The target is the transcription factor S-II-related protein of Acanthamoeba polyphaga mimivirus.

Target sequence: MTTVIEFYISDKEREIVIEQLLEFFPKKKNCKDIEKGIYDFTKQYCKSDNSYLRLAQAIYIDCAKNIMFNLKDENNHTIKKIKKLIDKNKYNAYNLAFLNPEELNKDNWIKIIARKQMTEETLNQMATVEWKPCYACKNTSYHFYQLQTRSADEPMTTFYICKNCMKTYKVNN

Starting binder sequence: PTEDERIKEILKEIYKEAKENPSEEKLDEARGIYLMYRLLSSKPDEELLNEVKEFLKEFGYDFDQ

The two are predicted to dock like this:
């Protein structure tokens, strides 16, 4: 049977994520704000391509898992700094879910950023694509590339690189 | 009880409810909780995961990942 698939994450699913975040954040309000960000990010992500609506639950959970994985990583100094700011109410907890991988762990991305800078001339030779306005600078022109970041049986991950600010956005398929 | 054990208990409850009344709403929720247990738990009960997965596949749910 084929019905119009709508974005749906149950209240029970959302409460589980909020409770899992309590391990990391003492104030439940921050946990609720982070979860709201995860929910809104997933909803926005699924609206970018209707084929993603069938995967809404998986995308939502993967986003939550990625945040928690970085929070558990002893060597991730970037996210520990962000956590301290959230705990002090100096960083909007809602925004945590919208950070790109390089924004969550800059130490691991130092080598990737250096490689990216050395290949910028190559990127200038690549075709561009018009895509949604960049959340940071509102530019719509992007380079993109695809990598196999999951098992070989799954679709490649697409990365959009804003040509103006070089912020990178991950799209899993 | 750990958070992994809490998710497991919730999955068991939802699975029981879905077996008793396999409505679309209950099956969708069971799939979501199954994915949470599978992806968030450090040492999930693989027998329970397989049992829930096979039950949901009877209703057309896809688990290729």
């Amino acid at each position: 049977m084929t019905t119009v698939i709508e974005f749906y994450i149950s209240d029970k699913e959302r409460e589980i994520v909020i409770e899992q975040l309590l391990e990391f954040f003492p104030k439940k309000k921050n946990c609720k704000d982070i979860e709201k960000g995860i929910y809104d990010f997933t909803k926005q992500y699924c609206k970018s391509d209707n084929s993603y609506l069938r995967l809404a639950q998986a995308i939502y959970i993967d986003c939550a898992k990625n945040i928690m994985f970085n929070l558990k990583d002893e060597n991730n100094h970037t996210i520990k700094k962000i956590k301290k700011l959230i705990d002090k109410n100096k960083y909007n907890a809602y925004n945590l879910a919208f950070l790109n991988p390089e924004e969550l762990n800059k130490d691991n991305w130092i080598k990737i950023i250096a490689r990216k800078q050395m290949t910028e001339e190559t990127l200038n030779q690549m075709a561009t694509v018009e895509w949604k306005p960049c959340y940071a600078c509102k530019n719509t022109s992007y380079h993109f590339y695809q990598l196999q970041t999951r098992s070989a049986d799954e679709p490649m991950t697409t990365f959009y690189i804003c040509k103006n600010c070089m912020k990178t956005y991950k799209v899993n398929n | 009880p750990t958070e992994d054990e809490r998710i497991k208990e919730i999955l068991k409850e939802i699975y029981k409810e879905a077996k008793e009344n396999p409505s679309e709403e209950k099956l969708d929720e069971a799939r979501g909780i199954y994915l949470m247990y599978r992806l968030l738990s450090s040492k999930p009960d693989e027998e329970l995961l397989n049992e829930v997965k096979e039950f949901l596949k009877e209703f057309g749910y896809d688990f290729d990942q």

All structures and outcomes here are computed rather than measured, so every statement about binding is a prediction from a modeled interface.

## Mutant 1: position 7

Changing isoleucine 7 to methionine in the binder's first helix is computed to be unfavorable. Neither the starting design nor this mutant can be placed reliably on the target, so there are no contacts to explain the difference. The start remains the best design so far.

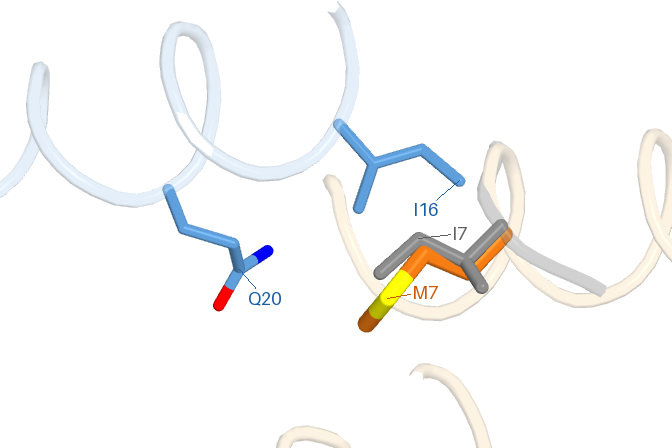
Isoleucine 7 to methionine with target Ile16 and Gln20, showing the old side chain in gray, the new one in orange and target residues in blue. Each close-up shows one of several predicted models, with close polar atoms joined by dashes; the text counts only contacts that most of the models share.

## Mutant 2: position 31

Arginine 31 to tyrosine, in the binder's second helix, is expected to reduce affinity and is dropped. A flexible, positive side chain gives way to a neutral aromatic ring, but with the docking uncertain before and after, the cause is unclear.

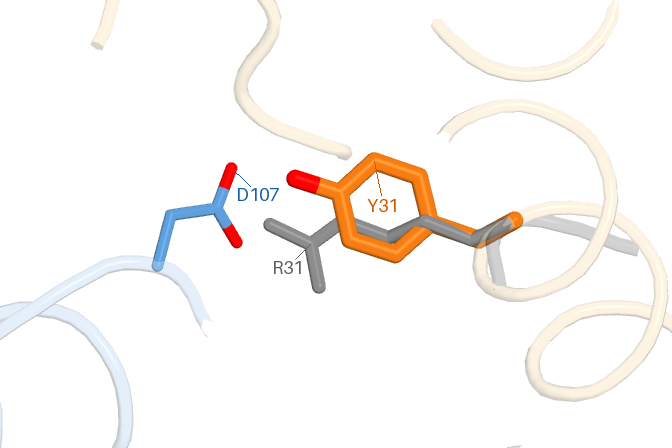
Arginine 31 to tyrosine, shown with target Asp107.

## Mutant 3: position 65

At the binder's C-terminal tip, glutamine 65 to lysine leaves predicted affinity about the same. The added positive charge does not give the binder a well-defined position on the target, and the starting sequence stays in place.

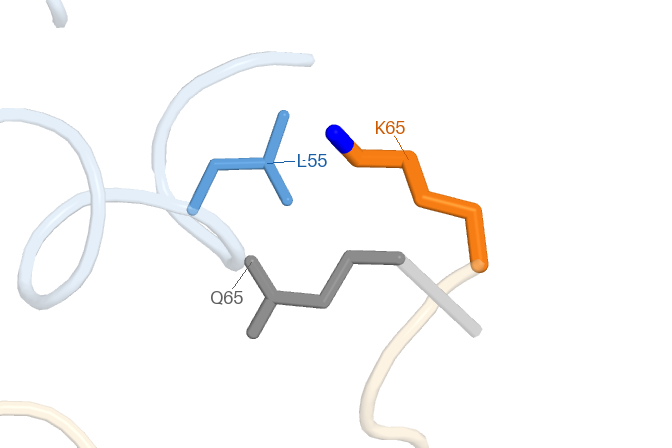
Glutamine 65 to lysine, shown with target Leu55.

## Mutant 4: positions 7 and 36

Isoleucine 7 to glutamate in the first helix and methionine 36 to asparagine in the second are together computed to be unfavorable. Both make a hydrophobic position polar, which may remove useful packing surface. No dependable model of the complex supports that idea, however, and neither substitution is kept.

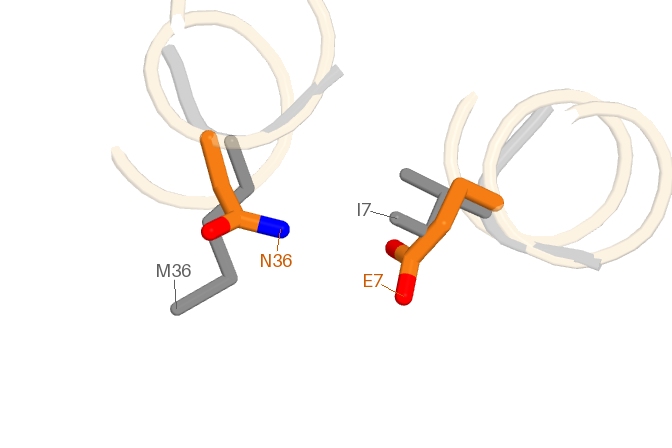
Methionine 36 to asparagine and isoleucine 7 to glutamate, with no target residue near enough to draw.

## Mutant 5: position 28

Aspartate 28 to serine, in the second helix, is expected to enhance affinity. The binder now settles into a credible orientation, with Ser28 hydrogen bonding to target Gln57 through both its backbone and its side chain. A small, neutral hydroxyl probably fits here more easily than a carboxylate, which is costly to strip of water. This becomes the best design so far.

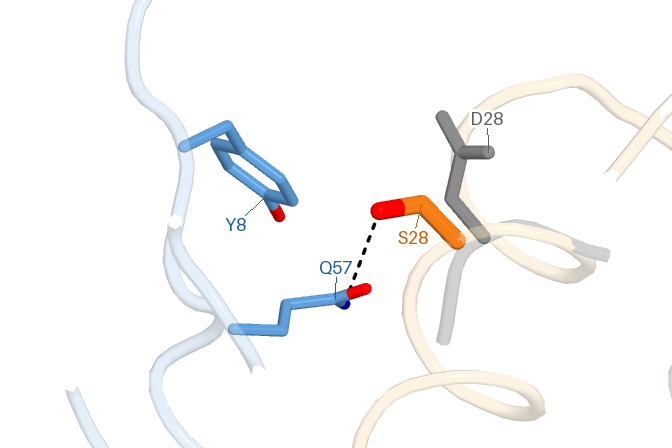
Aspartate 28 to serine, shown with target Tyr8 and Gln57.

## Mutant 6: position 32

Glycine 32 to tyrosine, one turn further along the second helix, is expected to reduce affinity sharply. Binder Gly32 only grazes target Glu13, Gln57 and Ile61, and with tyrosine there the docking becomes unreliable. The likely reason is crowding: having no side chain lets the helix lie close to the target, leaving little room for a ring. Glycine stays.

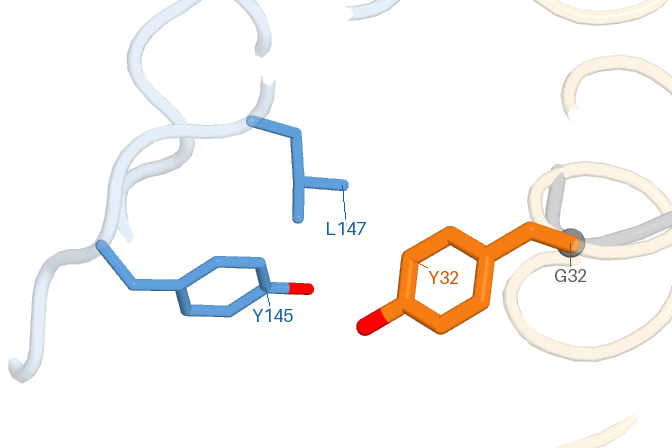
Glycine 32 to tyrosine, shown with target Tyr145 and Leu147.

## Mutant 7: positions 10 and 40

Isoleucine 10 to tryptophan in the first helix, combined with leucine 40 to tryptophan in the second, is computed to be roughly neutral. Binder Trp10 keeps the isoleucine's contact with target Ile16 and adds Lys12. Where Leu40 rests against target Ile61 and Lys65, Trp40 also reaches Ile16, Val17, Gln20 and Met68.

The binder shifts, though. It gains contacts with target Gln57 and Arg54, but loses others, including the hydrogen bond from its Glu29 to target Ser10 and the packing of its Ile14 against target Lys12. Gains and losses may cancel, and the pair is not carried forward.

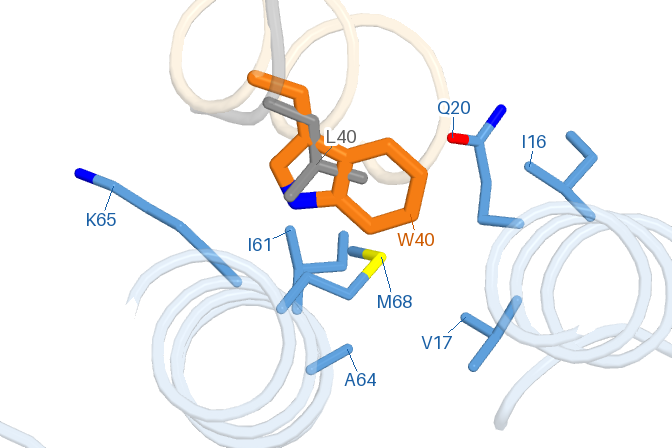
Leucine 40 to tryptophan, shown with target Ile16, Val17, Gln20, Ile61, Ala64, Lys65 and Met68.

## Mutant 8: positions 31 and 62

Little change in affinity is expected from arginine 31 to tyrosine together with aspartate 62 to glutamate, in the binder's terminal loop. Binder Arg31 hydrogen bonds to target Gln57 and the backbone of target Arg54, whereas Tyr31 simply leans on Gln57. Position 62 stays peripheral, brushing target Arg54 before and Ala127 after. The binder moves and gains a hydrogen bond from its Glu25 to target Tyr8, which may partly compensate. Neither substitution is kept.

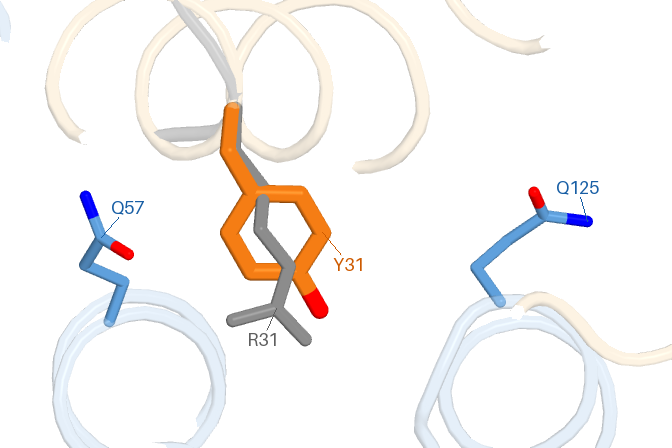
Arginine 31 to tyrosine, shown with target Gln57 and Gln125.

## Mutant 9: position 36

Methionine 36 to threonine is computed to be strongly unfavorable. From the second helix, binder Met36 nestles among target Glu13, Ile16 and Ile61, while the threonine mutant has no convincing placement. A short, polar, branched side chain probably cannot fill the same space, and it also suits a helix less well. Methionine is retained.

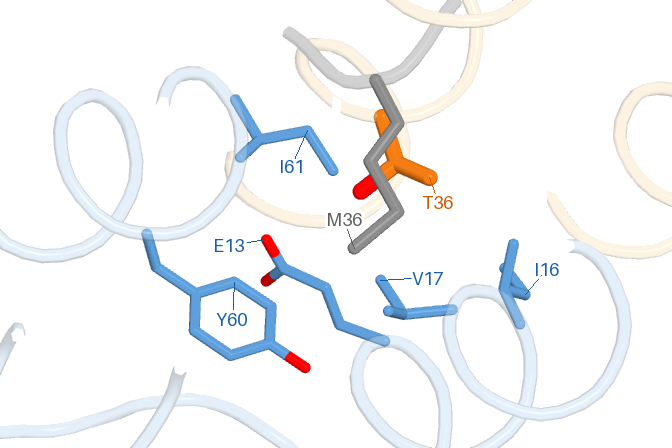
Methionine 36 to threonine, shown with target Glu13, Ile16, Val17, Tyr60 and Ile61.

## Mutant 10: positions 3 and 40

Glutamate 3 to leucine, early in the first helix, and leucine 40 to phenylalanine are jointly expected to enhance affinity. Binder Glu3 touches target Gln20 but lies near the like charge of target Glu23. Leu3 removes that repulsion and rests against target Glu19 and Gln20. Meanwhile, Phe40 exchanges the leucine's contact with target Ile61 for Gln20 and Met68, keeping Lys65.

Charge relief and aromatic packing are both plausible contributors, but their effects cannot be separated. Both substitutions join Ser28 in the best design so far.

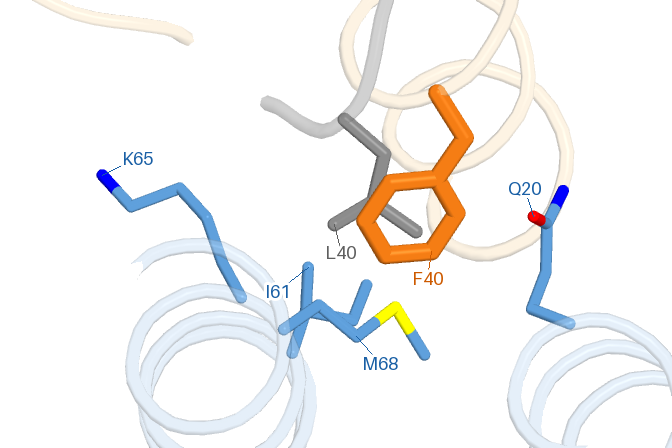
Leucine 40 to phenylalanine, shown with target Gln20, Ile61, Lys65 and Met68.

## Mutant 11: position 24

Glutamate 24 to leucine, near the start of the second helix, is computed to make little difference and is not adopted. Binder Glu24 only skims target Leu53, and Leu24 finds no lasting partner. Binder Ser28 and Tyr61 lose their packing against target Leu53 and Arg54, respectively, at no evident cost.

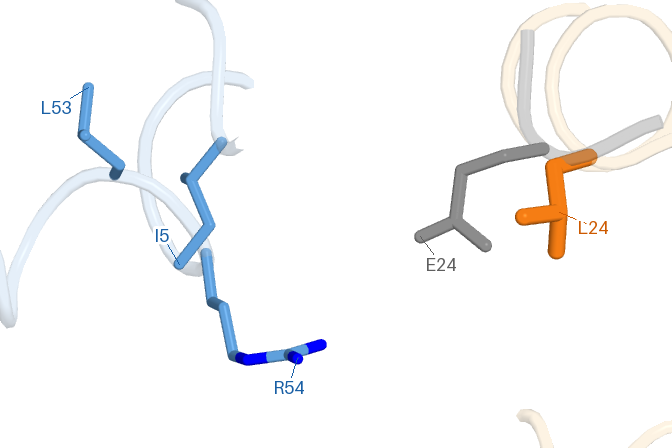
Glutamate 24 to leucine, shown with target Ile5, Leu53 and Arg54.

## Mutant 12: position 40

A large reduction in affinity is expected from phenylalanine 40 to histidine. Binder Phe40 lies against target Gln20, Lys65 and Met68, but with histidine the complex is no longer well defined. A ring alone is apparently not enough, as the smaller, more polar imidazole offers less hydrophobic surface. Phenylalanine stays.

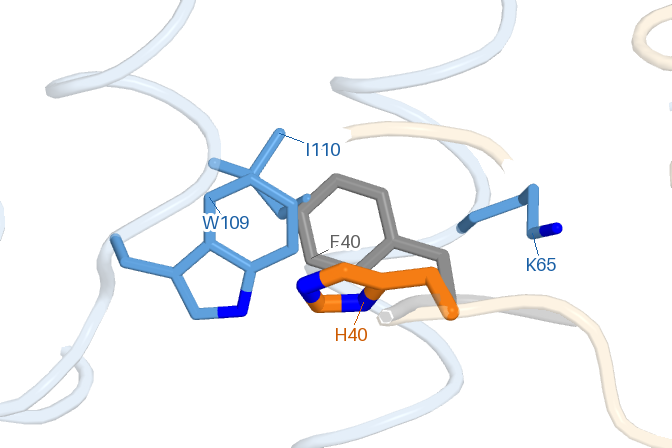
Phenylalanine 40 to histidine, shown with target Lys65, Trp109 and Ile110.

## Mutant 13: position 28

Serine 28 to asparagine is computed to be unfavorable, so serine is kept. Binder Asn28 preserves the backbone hydrogen bond to target Gln57 but loses the side-chain bond and the packing against target Leu53. Binder Arg31 also loses its bond to Gln57. Since both asparagine and aspartate fare worse than serine, small size probably matters here, whatever the charge.

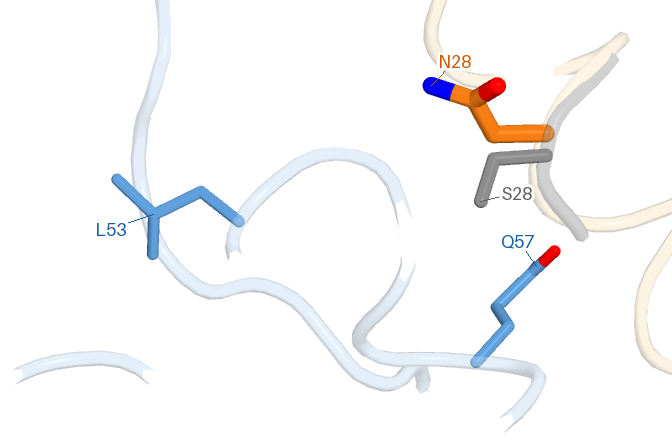
Serine 28 to asparagine, shown with target Leu53 and Gln57.

## Mutant 14: position 40

Phenylalanine 40 to lysine is expected to reduce affinity greatly and is rejected. The ring that covers target Gln20, Lys65 and Met68 is gone, and no trustworthy docking remains. Besides giving up hydrophobic bulk, lysine would bring a positive charge near target Lys65, a likely further penalty.

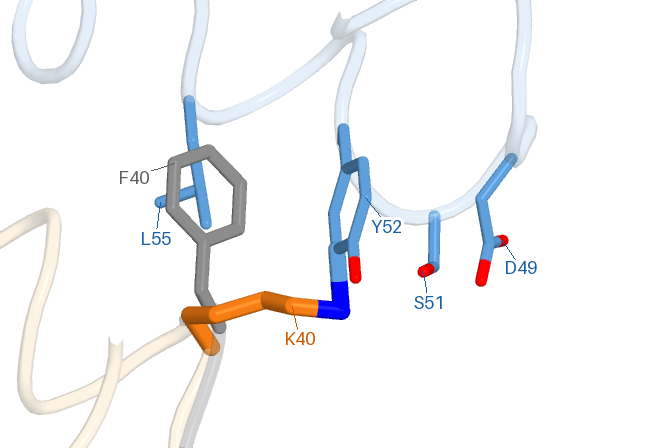
Phenylalanine 40 to lysine, shown with target Asp49, Ser51, Tyr52 and Leu55.

## Mutant 15: positions 29 and 35

Glutamate 29 to tryptophan and leucine 35 to threonine, both in the second helix, are computed to be highly unfavorable as a pair. Binder Glu29 hydrogen bonds to target Ser10, and Leu35 sits against target Ile61. The mutant cannot be positioned with confidence and is discarded. A lost polar bond, added bulk or reduced hydrophobic contact could each be responsible.

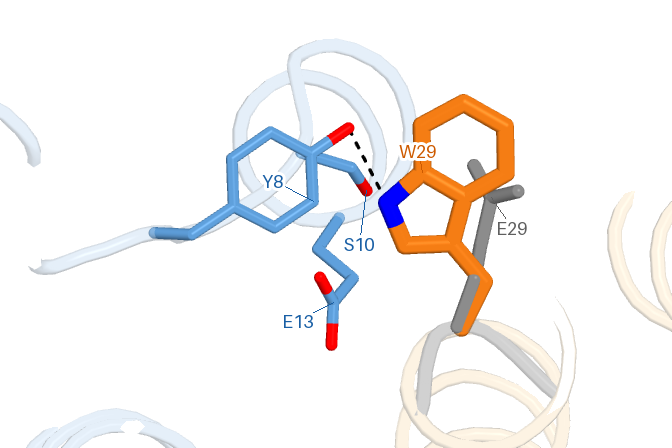
Glutamate 29 to tryptophan, shown with target Tyr8, Ser10 and Glu13.

## Mutant 16: position 39

Late in the second helix, leucine 39 to asparagine is expected to reduce affinity. Binder Leu39 rests on target Lys65, while Asn39 keeps that contact, adds a hydrogen bond to it and touches target Ile61. These local contacts do not explain the result. Asparagine's low helix propensity, or lost packing elsewhere against target Leu53 and Arg54, may contribute. Leucine remains.

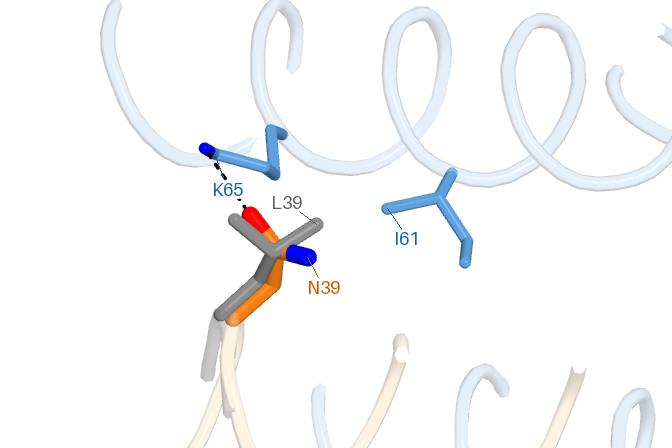
Leucine 39 to asparagine, shown with target Ile61 and Lys65.

## Mutant 17: position 61

Tyrosine 61 to aspartate, in the loop after the binder's third helix, is computed to be favorable. Binder Tyr61 merely lies against target Arg54, whereas Asp61 forms a salt bridge with it. Binder Arg31 now also sits close to that positive residue, but the new charge pairing appears to outweigh any repulsion. Asp61 is added to the best design so far.

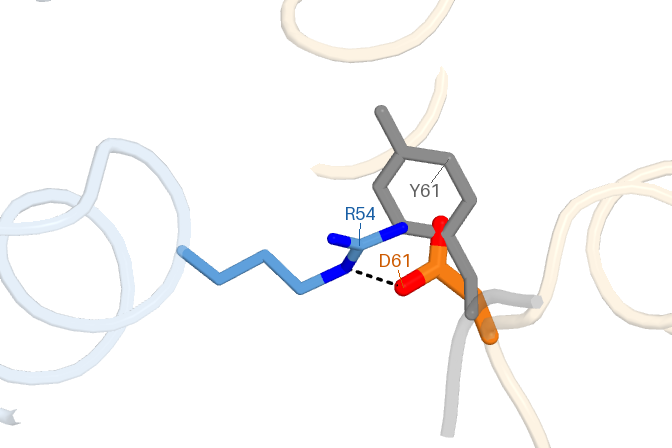
Tyrosine 61 to aspartate, shown with target Arg54.

## Mutant 18: positions 33 and 40

Combining isoleucine 33 to tyrosine with phenylalanine 40 to glutamine is expected to reduce affinity severely. On the second helix, Ile33 contacts target Ile16, and Phe40 covers target Gln20, Lys65 and Met68. With both replaced, the binder's placement becomes uncertain. This fits the other polar substitutions at position 40, though Tyr33 may share the blame. Neither is kept.

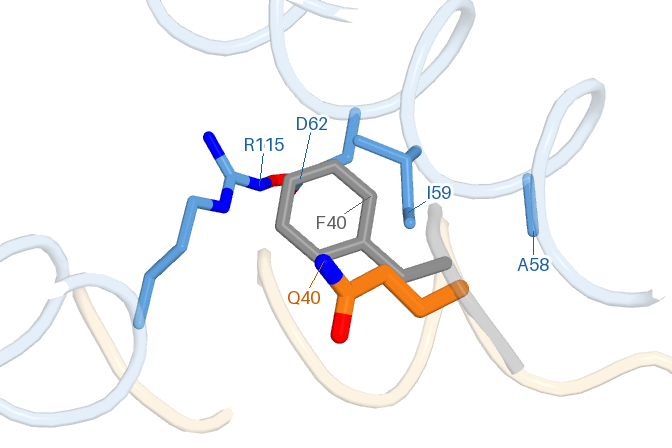
Phenylalanine 40 to glutamine, shown with target Ala58, Ile59, Asp62 and Arg115.

## Mutant 19: position 7

In this background, isoleucine 7 to methionine is expected to leave affinity essentially unchanged and is not retained. Either side chain touches target Ile16. Binder Ile10 gains packing against target Lys12 and Ile16, and binder Glu13 forms a salt bridge with that lysine, without a clear computed benefit. The same substitution is computed to be unfavorable in the starting design, so its effect seems to depend on context.

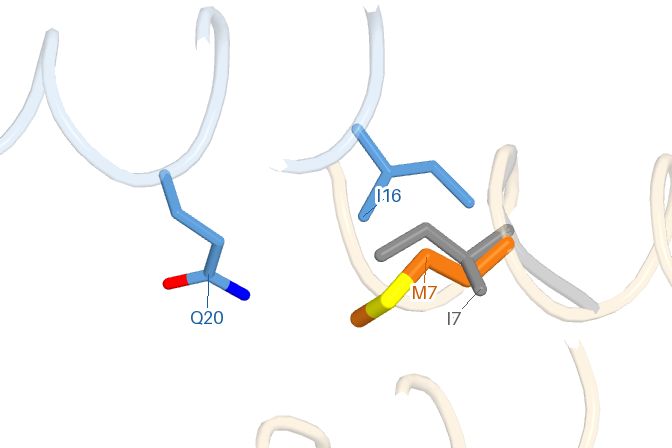
Isoleucine 7 to methionine, shown with target Ile16 and Gln20.

## What the predictions favor

The best design overall is mutant 17, which carries glutamate 3 to leucine, aspartate 28 to serine, leucine 40 to phenylalanine and tyrosine 61 to aspartate. It is computed to be far more favorable than the start, although confidence in its interface is only moderate.

Final binder sequence: PTLDERIKEILKEIYKEAKENPSEEKLSEARGIYLMYRLFSSKPDEELLNEVKEFLKEFGDDFDQ

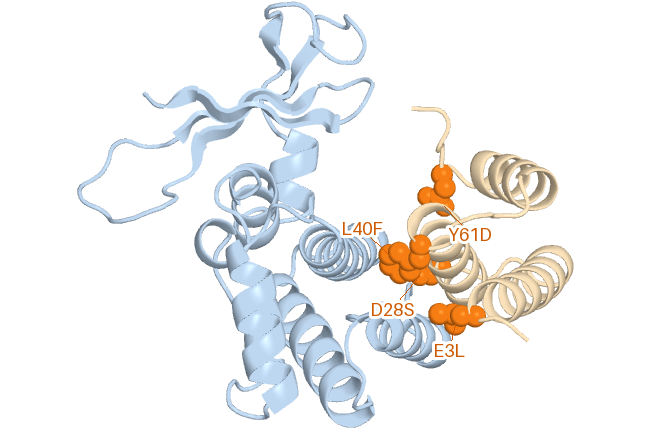
The whole final complex, with the target in pale blue, the binder in pale orange and side chains that differ from the start as orange spheres.

The binder's second helix carries most of the modeled interface. The predictions favor a hydrophobic center, with binder Ile33, Leu35 and Met36 covering target Ile16 and Ile61, and glycine leaving room at position 32. Position 40 calls for a sizable hydrophobic side chain facing target Gln20, Lys65 and Met68. Phenylalanine, paired with leucine at position 3, does best among the combinations tried.

Around that center, the predictions favor matched polar groups: a small serine at binder position 28 facing target Gln57, and aspartate at position 61 facing target Arg54. Binder Glu29 and Arg31 hydrogen bond to target Ser10 and Gln57, respectively. From the first helix, Leu3, Ile7 and Ile14 add packing, while Arg6 forms a salt bridge with target Glu19, a contact no mutant tests.

The predictions argue against bulk at binder position 32, aspartate or asparagine at 28, short polar residues at 36 and 39, and polar or charged residues at 40. Extra contacts alone are a poor guide, since several mutants gain them with no improvement in predicted affinity.